Interface edits in a minibinder directed at a DUF2283 protein

The target was a bacterial DUF2283 domain-containing protein.

Target sequence: MKIKYFSDTDTALIEFFSRKTSETKEINENIYIDLDASGNLVALRIEHARQQANLPFLSYEQVEEEKPKKSHQRARLKIHR

Starting minibinder sequence: MEYLIESEDGRYRLRVEALNPRRLSFEVSYRDPDGDEVYKVNRVTFELPDGLAPRIARRIKRYYESRPRRRYRVYEL

This is the structural model for those sequences.
Amino acid sequence: MKIKYFSDTDTALIEFFSRKTSETKEINENIYIDLDASGNLVALRIEHARQQANLPFLSYEQVEEEKPKKSHQRARLKIHR
Amino acid sequence: MEYLIESEDGRYRLRVEALNPRRLSFEVSYRDPDGDEVYKVNRVTFELPDGLAPRIARRIKRYYESRPRRRYRVYEL
Repeated sequence: MKIKYFSDTDTALIEFFSRKTSETKEINENIYIDLDASGNLVALRIEHARQQANLPFLSYEQVEEEKPKKSHQRARLKIHR
Repeated sequence: MEYLIESEDGRYRLRVEALNPRRLSFEVSYRDPDGDEVYKVNRVTFELPDGLAPRIARRIKRYYESRPRRRYRVYEL
């Protein structure tokens, strides 16, 4: 994973995988997603990061999770908090 | 809120969670079509300006819900 900030264009780019972007979709005027040929999200791009949101504040946390594989039924579950 | 997106073939899994209005978390995995290699990002959390985290999470959810039936499954956790 790579996280890039371009100060000249005030753009934050979060690349989950180094895969070829096939398509970029606008979520709104400041938020874009990059998709591979299959439609998988591979990167997130945030334009006007400082004006919109006082970016570039960012924290990263690596957490290891070891769980056995489970069969998931197709279900709609709501998370209670 | 938390959403799980899975591709039909199970090779791509995206978990996105807005922990609060300022914290957005991702867990992402991808299995190479050729078999044995799995690329995995274990929980990455971004602190974003107030209100942005749930907006991004909902937009990602809506994007995958708009895809052709059976291309992706979207779960609310």

Every structure and outcome described here came from computational prediction, and none was measured in a binding experiment.

1. The edit R71Y was disfavored by the calculation. In the starting design, which served as the first baseline, binder R71 lay in a loop and formed a hydrogen bond to the backbone of target S38. With tyrosine there, the model could not place the binder reliably. A rigid aromatic ring may have suited this site less well than a flexible, positively charged chain, although no dependable structure was available to show it.

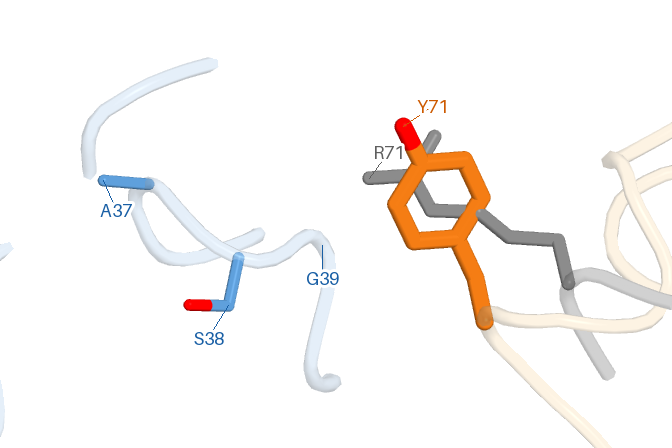
The R71Y edit beside target A37, S38 and G39, with the old side chain in gray, the new one in orange and the target's residues in blue. Only one of the repeated predictions is pictured each time, with dashes for its possible hydrogen bonds; some don't hold up in repeat predictions, and the text doesn't count them.

2. Together, Y30A, L48R and R55I gave a poorer predicted binder. Y30, on the binder's third strand, had rested against target F17 and R19 and hydrogen-bonded to the latter. Binder L48, in a loop, had grazed target I46, and R55, on the helix, had grazed target N28. The variant's binding mode was uncertain. Removing a ring and placing a charge near a nonpolar residue were both plausible costs, but neither was tested alone.

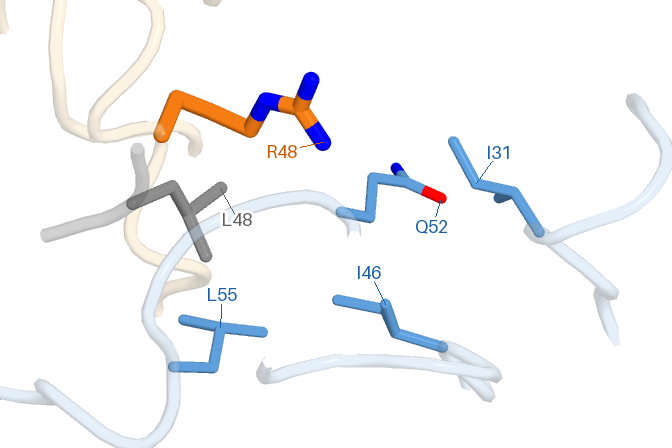
The L48R edit near target I31, I46, Q52 and L55, with the variant superimposed on the earlier design's pose.

3. E47N was expected to reduce affinity. E47, on the binder's fourth strand, had lain against target F57, and the asparagine variant yielded no trustworthy complex. Asparagine is shorter, uncharged and generally less at home in a strand, so either reach toward the ring or local backbone geometry may have suffered.

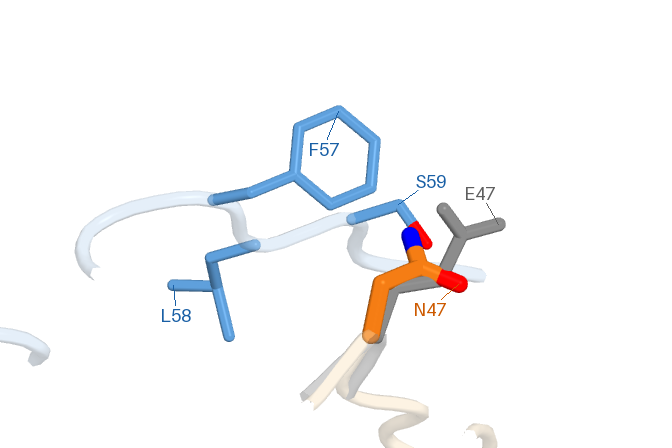
The E47N edit beside target F57, L58 and S59, with the variant superimposed on the earlier design's pose.

4. I60L left predicted binding essentially unchanged and was not adopted. On the binder's helix, the isoleucine had made only glancing contact with target I27 and L41, and the leucine made similarly light contact with target I33 and L41. This nonpolar patch apparently accepted either isomer.

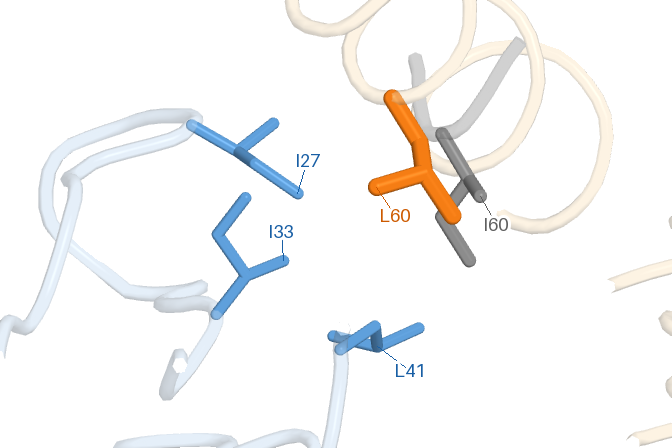
The I60L edit among target I27, I33 and L41.

5. The calculation disfavored F26Y. F26, on the binder's third strand, had sat against target F16, and after the edit the binder could no longer be positioned with confidence. Tyrosine differs only by a hydroxyl group, which suggested that this nonpolar site had little room for an extra atom or offered it no hydrogen-bonding partner.

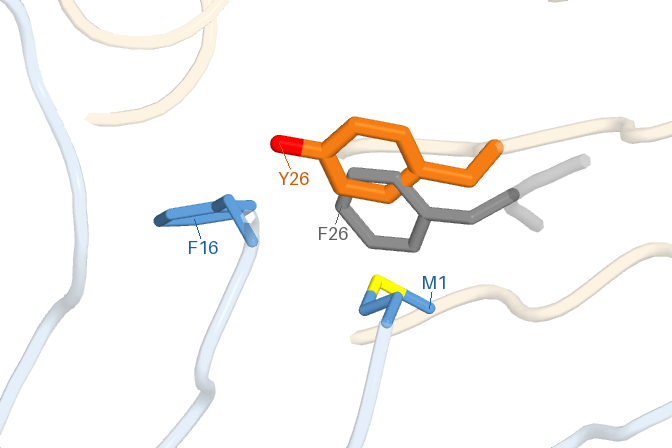
The F26Y edit beside target M1 and F16.

6. E76M was neutral in the calculation, and the baseline was kept. Neither glutamate nor methionine at this position on the binder's fifth strand maintained contact with the target. Exchanging a charge for a nonpolar chain therefore had no evident way to influence the interface.

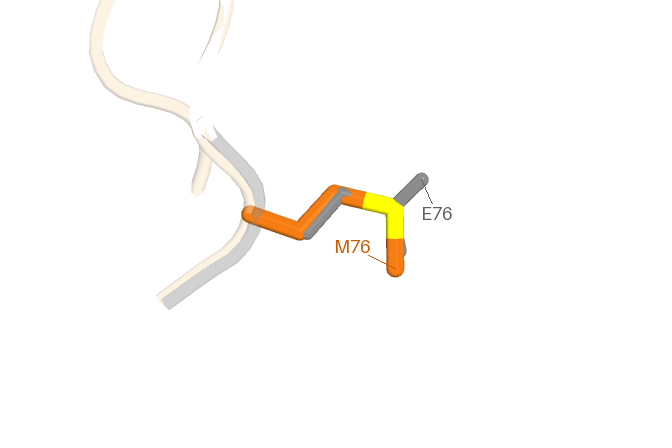
The E76M edit, with the old binder superimposed on the new pose and no target residue near enough to draw.

7. The combination of V28P, N42R and P49R was strongly favored by the calculation and became the baseline. On the binder's third strand, P28 kept the contacts that valine had made with target F16 and F17. On the fourth strand, N42 had only brushed target E61 and Q62, whereas the longer arginine lay against Y60 and Q62. In the following loop, P49 had rested on target A53; R49 instead lay against Q52 and hydrogen-bonded to it, including through the two backbones. Proline lacks the amide hydrogen that other residues can donate, so its replacement may have allowed this pairing. Binder E47 also gained contact and a backbone hydrogen bond with target N54, and binder V44 reached target F16, while binder F46 lost target I14. The gain belonged to the three edits jointly, since none was isolated.

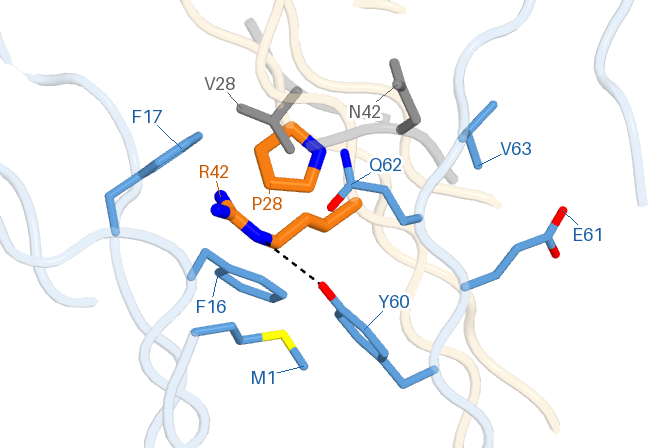
The N42R and V28P edits with target M1, F16, F17 and Y60 through V63.

8. Y12F, L14F and Y30R in combination made a much poorer predicted binder. On the binder's second strand, Y12 had contacted target N40 and L41 and hydrogen-bonded to the L41 backbone, while L14 also lay against L41. Binder Y30 had covered target F17 and R19. No reliable arrangement emerged for the variant. Each edit carried a possible penalty: F12 lacked the hydroxyl, F14 added bulk, and R30 brought a positive charge toward the target's arginine. Their separate contributions remained unknown.

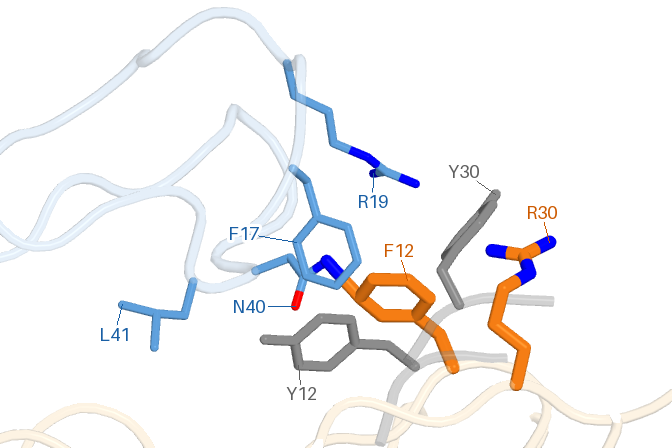
The Y12F and Y30R edits with target F17, R19, N40 and L41.

9. Y30M was expected to enhance affinity and was carried forward. The methionine preserved the tyrosine's contacts with target F17 and R19 and additionally reached N40. Elsewhere, binder R59 gained a hydrogen bond to target N28, and binder F46 exchanged target L44 for I14. A flexible, nonpolar chain may have fitted between the target's ring and the aliphatic part of its arginine better than a rigid ring did. This reading was compatible with the earlier results for the short alanine and the charged arginine, although both had been accompanied by other edits.

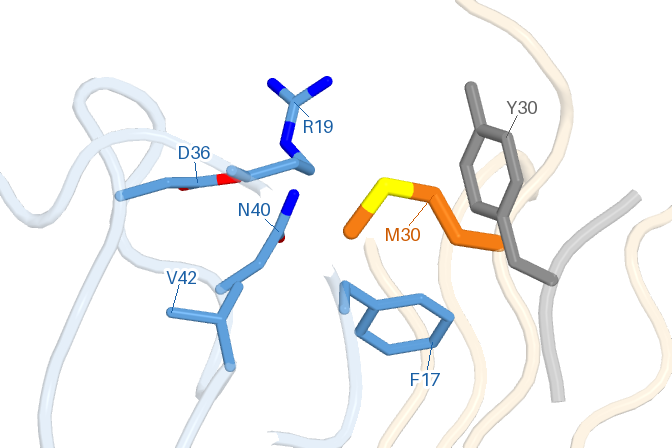
The Y30M edit among target F17, R19, D36, N40 and V42.

10. R71K made no appreciable difference to predicted affinity and was set aside. In this baseline, binder R71 no longer held a persistent contact with the target, and the lysine merely grazed target S38. The loop thus tolerated another flexible, positive side chain, in contrast to the tyrosine of step 1, though the two were tested in different backgrounds.

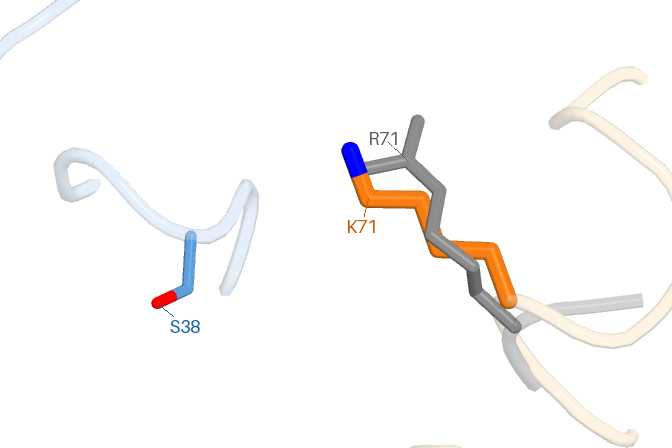
The R71K edit beside target S38.

11. The calculation was indifferent to D36P, which was not retained. Neither residue at this binder loop position engaged the target consistently. Nearby, binder V38 gained contact with target E64, and binder Y39 touched target K67 and formed a backbone hydrogen bond with E65. Binder R42 and I60, however, lost target Y60 and L41, respectively, so the gains and losses may have offset one another.

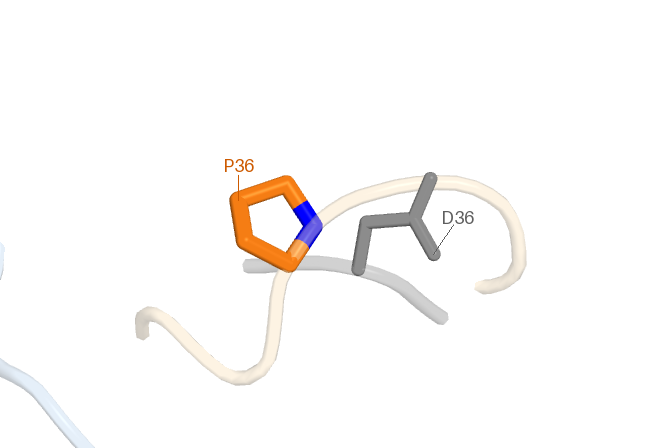
The D36P edit, with the old binder superimposed on the new pose and no target residue within drawing range.

12. P28E, Y63R and Y75F were together expected to reduce affinity sharply. Binder P28 had sat against target F16 and F17, but the glutamate only skimmed M1 and F16. On the binder's helix, Y63 had covered target K25, I33 and L35; arginine kept the latter two and formed a salt bridge with target E23. Position 75, on the fifth strand, stayed out of steady contact. The binder also moved on the target: its V44 and F46 reached target I3, and its Y12 abandoned target N40 and L41, including the backbone hydrogen bond, for F17. A charge beside the target's aromatic rings was a plausible, unisolated cause, and the new salt bridge evidently did not compensate.

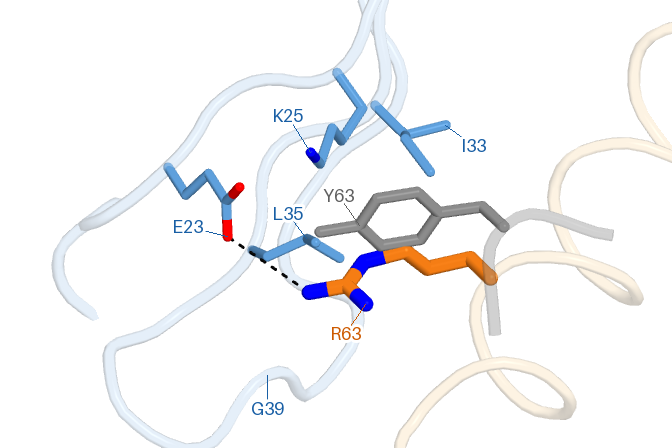
The Y63R edit with target E23, K25, I33, L35 and G39.

13. The set F26Y, K40P and I56V was strongly disfavored by the calculation. Binder F26 had by then contacted both F16 and L44 of the target, and I56, on the helix, had rested on target I31. K40, on the fourth strand, had no lasting target contact. The model found no dependable placement for the variant. F26Y had already been unfavorable alone in step 5, and a proline could have disturbed the strand, but this step could not apportion the loss.

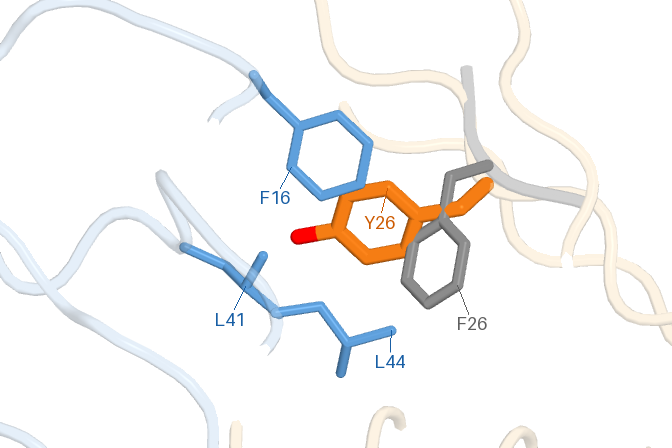
The F26Y edit near target F16, L41 and L44, with the variant superimposed on the earlier design's pose.

14. Y64W produced a far poorer predicted binder. Y64, on the binder's helix, had touched target L41 and hydrogen-bonded to the backbone of G39 and L41. Tryptophan spread over target I33, L35 and L41 but made neither bond. Binder F26 and F46 gained nonpolar contacts, whereas binder I60 lost target L41, and hydrogen bonds from binder R49 to target Q52 and from R59 to N28 disappeared. The added nonpolar surface apparently could not replace a well-placed hydroxyl.

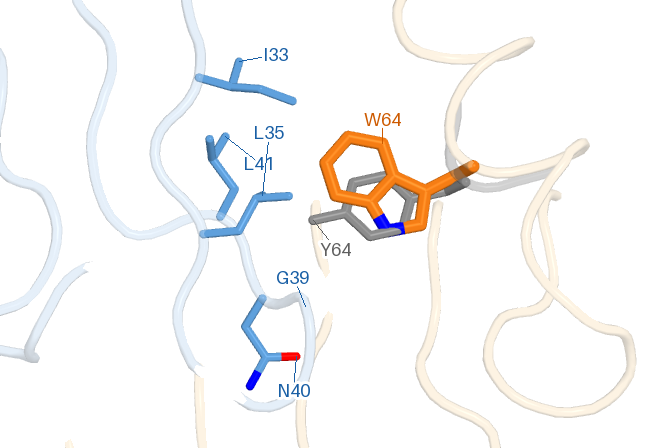
The Y64W edit with target I33, L35, G39, N40 and L41.

15. The calculation favored F26I, and this variant became the baseline. Isoleucine retained the contacts with target F16 and L44, while the binder settled into a different position. Its R42 left target Y60 for F16 and F17, its V44 reached target I14, and its I60 lost target L41. A smaller, strand-favoring side chain may have let the binder's sheet sit more snugly on the target, consistent with the poor result for the larger, more polar tyrosine.

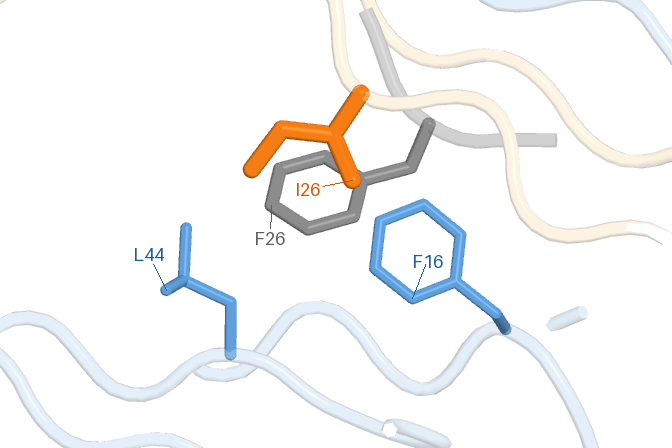
The F26I edit beside target F16 and L44.

16. Y64K was expected to lower affinity substantially. Binder Y64 had still been hydrogen-bonded to the backbone of target G39 and L41, and with lysine the complex could not be modelled reliably. Lysine can donate hydrogen bonds, but it is flexible and charged. Taken with step 14, the result suggested that the site required a hydroxyl held in position by a ring.

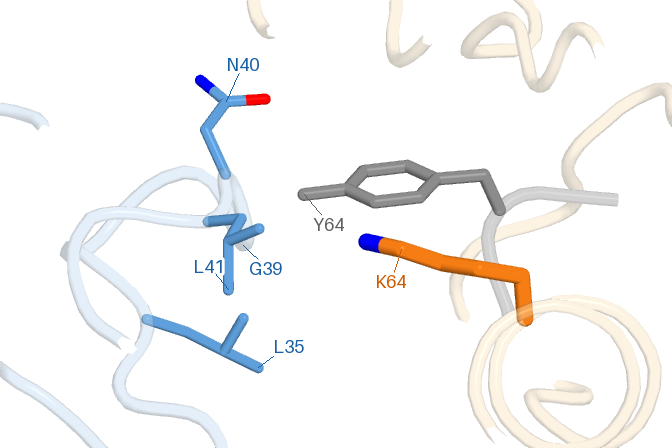
The Y64K edit with target L35, G39, N40 and L41.

17. K40I, I56V and R69G jointly gave a poorer predicted binder. Binder K40 had lightly touched target F17, V63 and E64, and isoleucine made fuller contact with F17 and E64. V56 remained against target I31, and loop position 69 had no stable target contact before or after. These contacts did not explain the decline. I56V had now appeared in two disfavored combinations, but never alone.

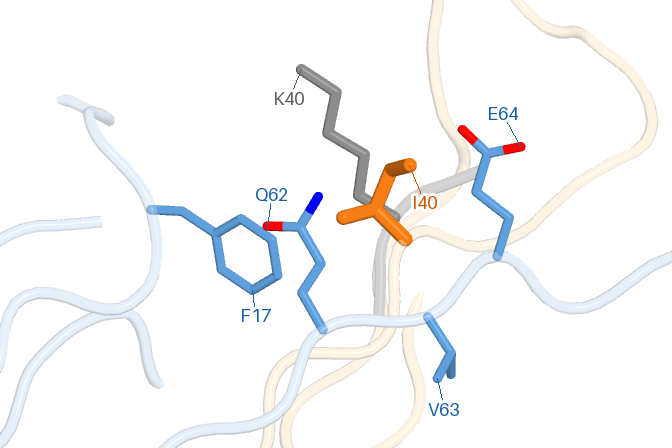
The K40I edit with target F17, Q62, V63 and E64.

18. L14I was heavily disfavored by the calculation. Both isomers at this position on the binder's second strand lay against target L41, so the visible changes were indirect. Binder I26 lost target L44, binder R43 gained target V63, and binder R42 returned from target F16 and F17 to Y60, reversing part of the rearrangement of step 15. Branching closer to the backbone may have altered how the sheet was seated.

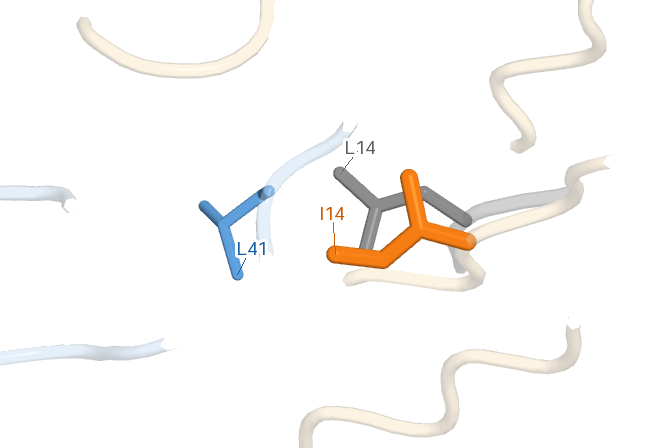
The L14I edit beside target L41.

The best design overall was that of step 15, which carried F26I, V28P, Y30M, N42R and P49R. It was a much better predicted binder than the starting design, and its interface was modelled with confidence.

Final minibinder sequence: MEYLIESEDGRYRLRVEALNPRRLSIEPSMRDPDGDEVYKVRRVTFELRDGLAPRIARRIKRYYESRPRRRYRVYEL

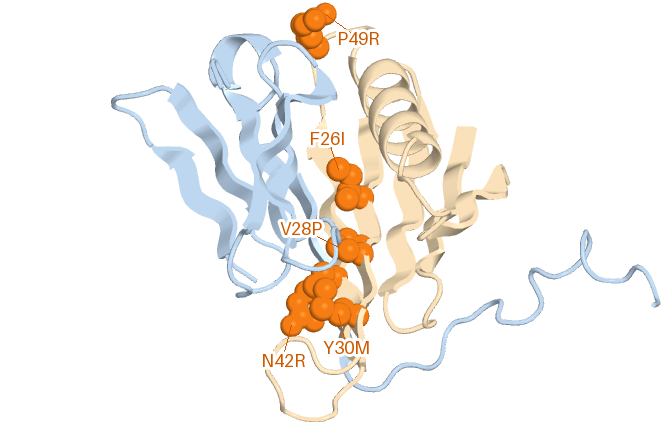
The whole final complex, with the target in pale blue, the binder in pale orange and the side chains that differ from the start as orange spheres.

The predictions favored a binder that paired its fourth strand with the target's backbone. Binder Y39, V41, R43, T45 and E47 hydrogen-bonded in this way to target E65, V63, E61, S59 and F57, respectively, and the pairing continued from binder E47 to target N54 and from R49 to Q52. Arginines at binder positions 42 and 49, introduced along with P28, supplied both reach and hydrogen bonds, toward target F16 and Q62 and toward Q52, respectively.

Beside this strand, the calculation preferred nonpolar side chains of moderate size: binder I26, P28 and M30 over target F16, F17, R19 and L44, and leucine specifically at position 14 against target L41. Binder V44 and F46 covered target I14 and L58, while the helix set I56, I60 and Y63 against target I31, I27 and I33, although these preferences were less directly tested. Tyrosine at binder position 64 appeared especially important for bonding to the backbone of target G39 and L41, and binder Y12 and Y72 bonded to the same loop.

The predictions argued against replacing Y64, and against tyrosine at binder positions 26 or 71, isoleucine at 14 and asparagine at 47. Charges at positions 28 and 30 were also suspect, though only from combined edits. Changes at positions 36 and 76, away from the target, and conservative exchanges at 60 and 71 brought no predicted benefit.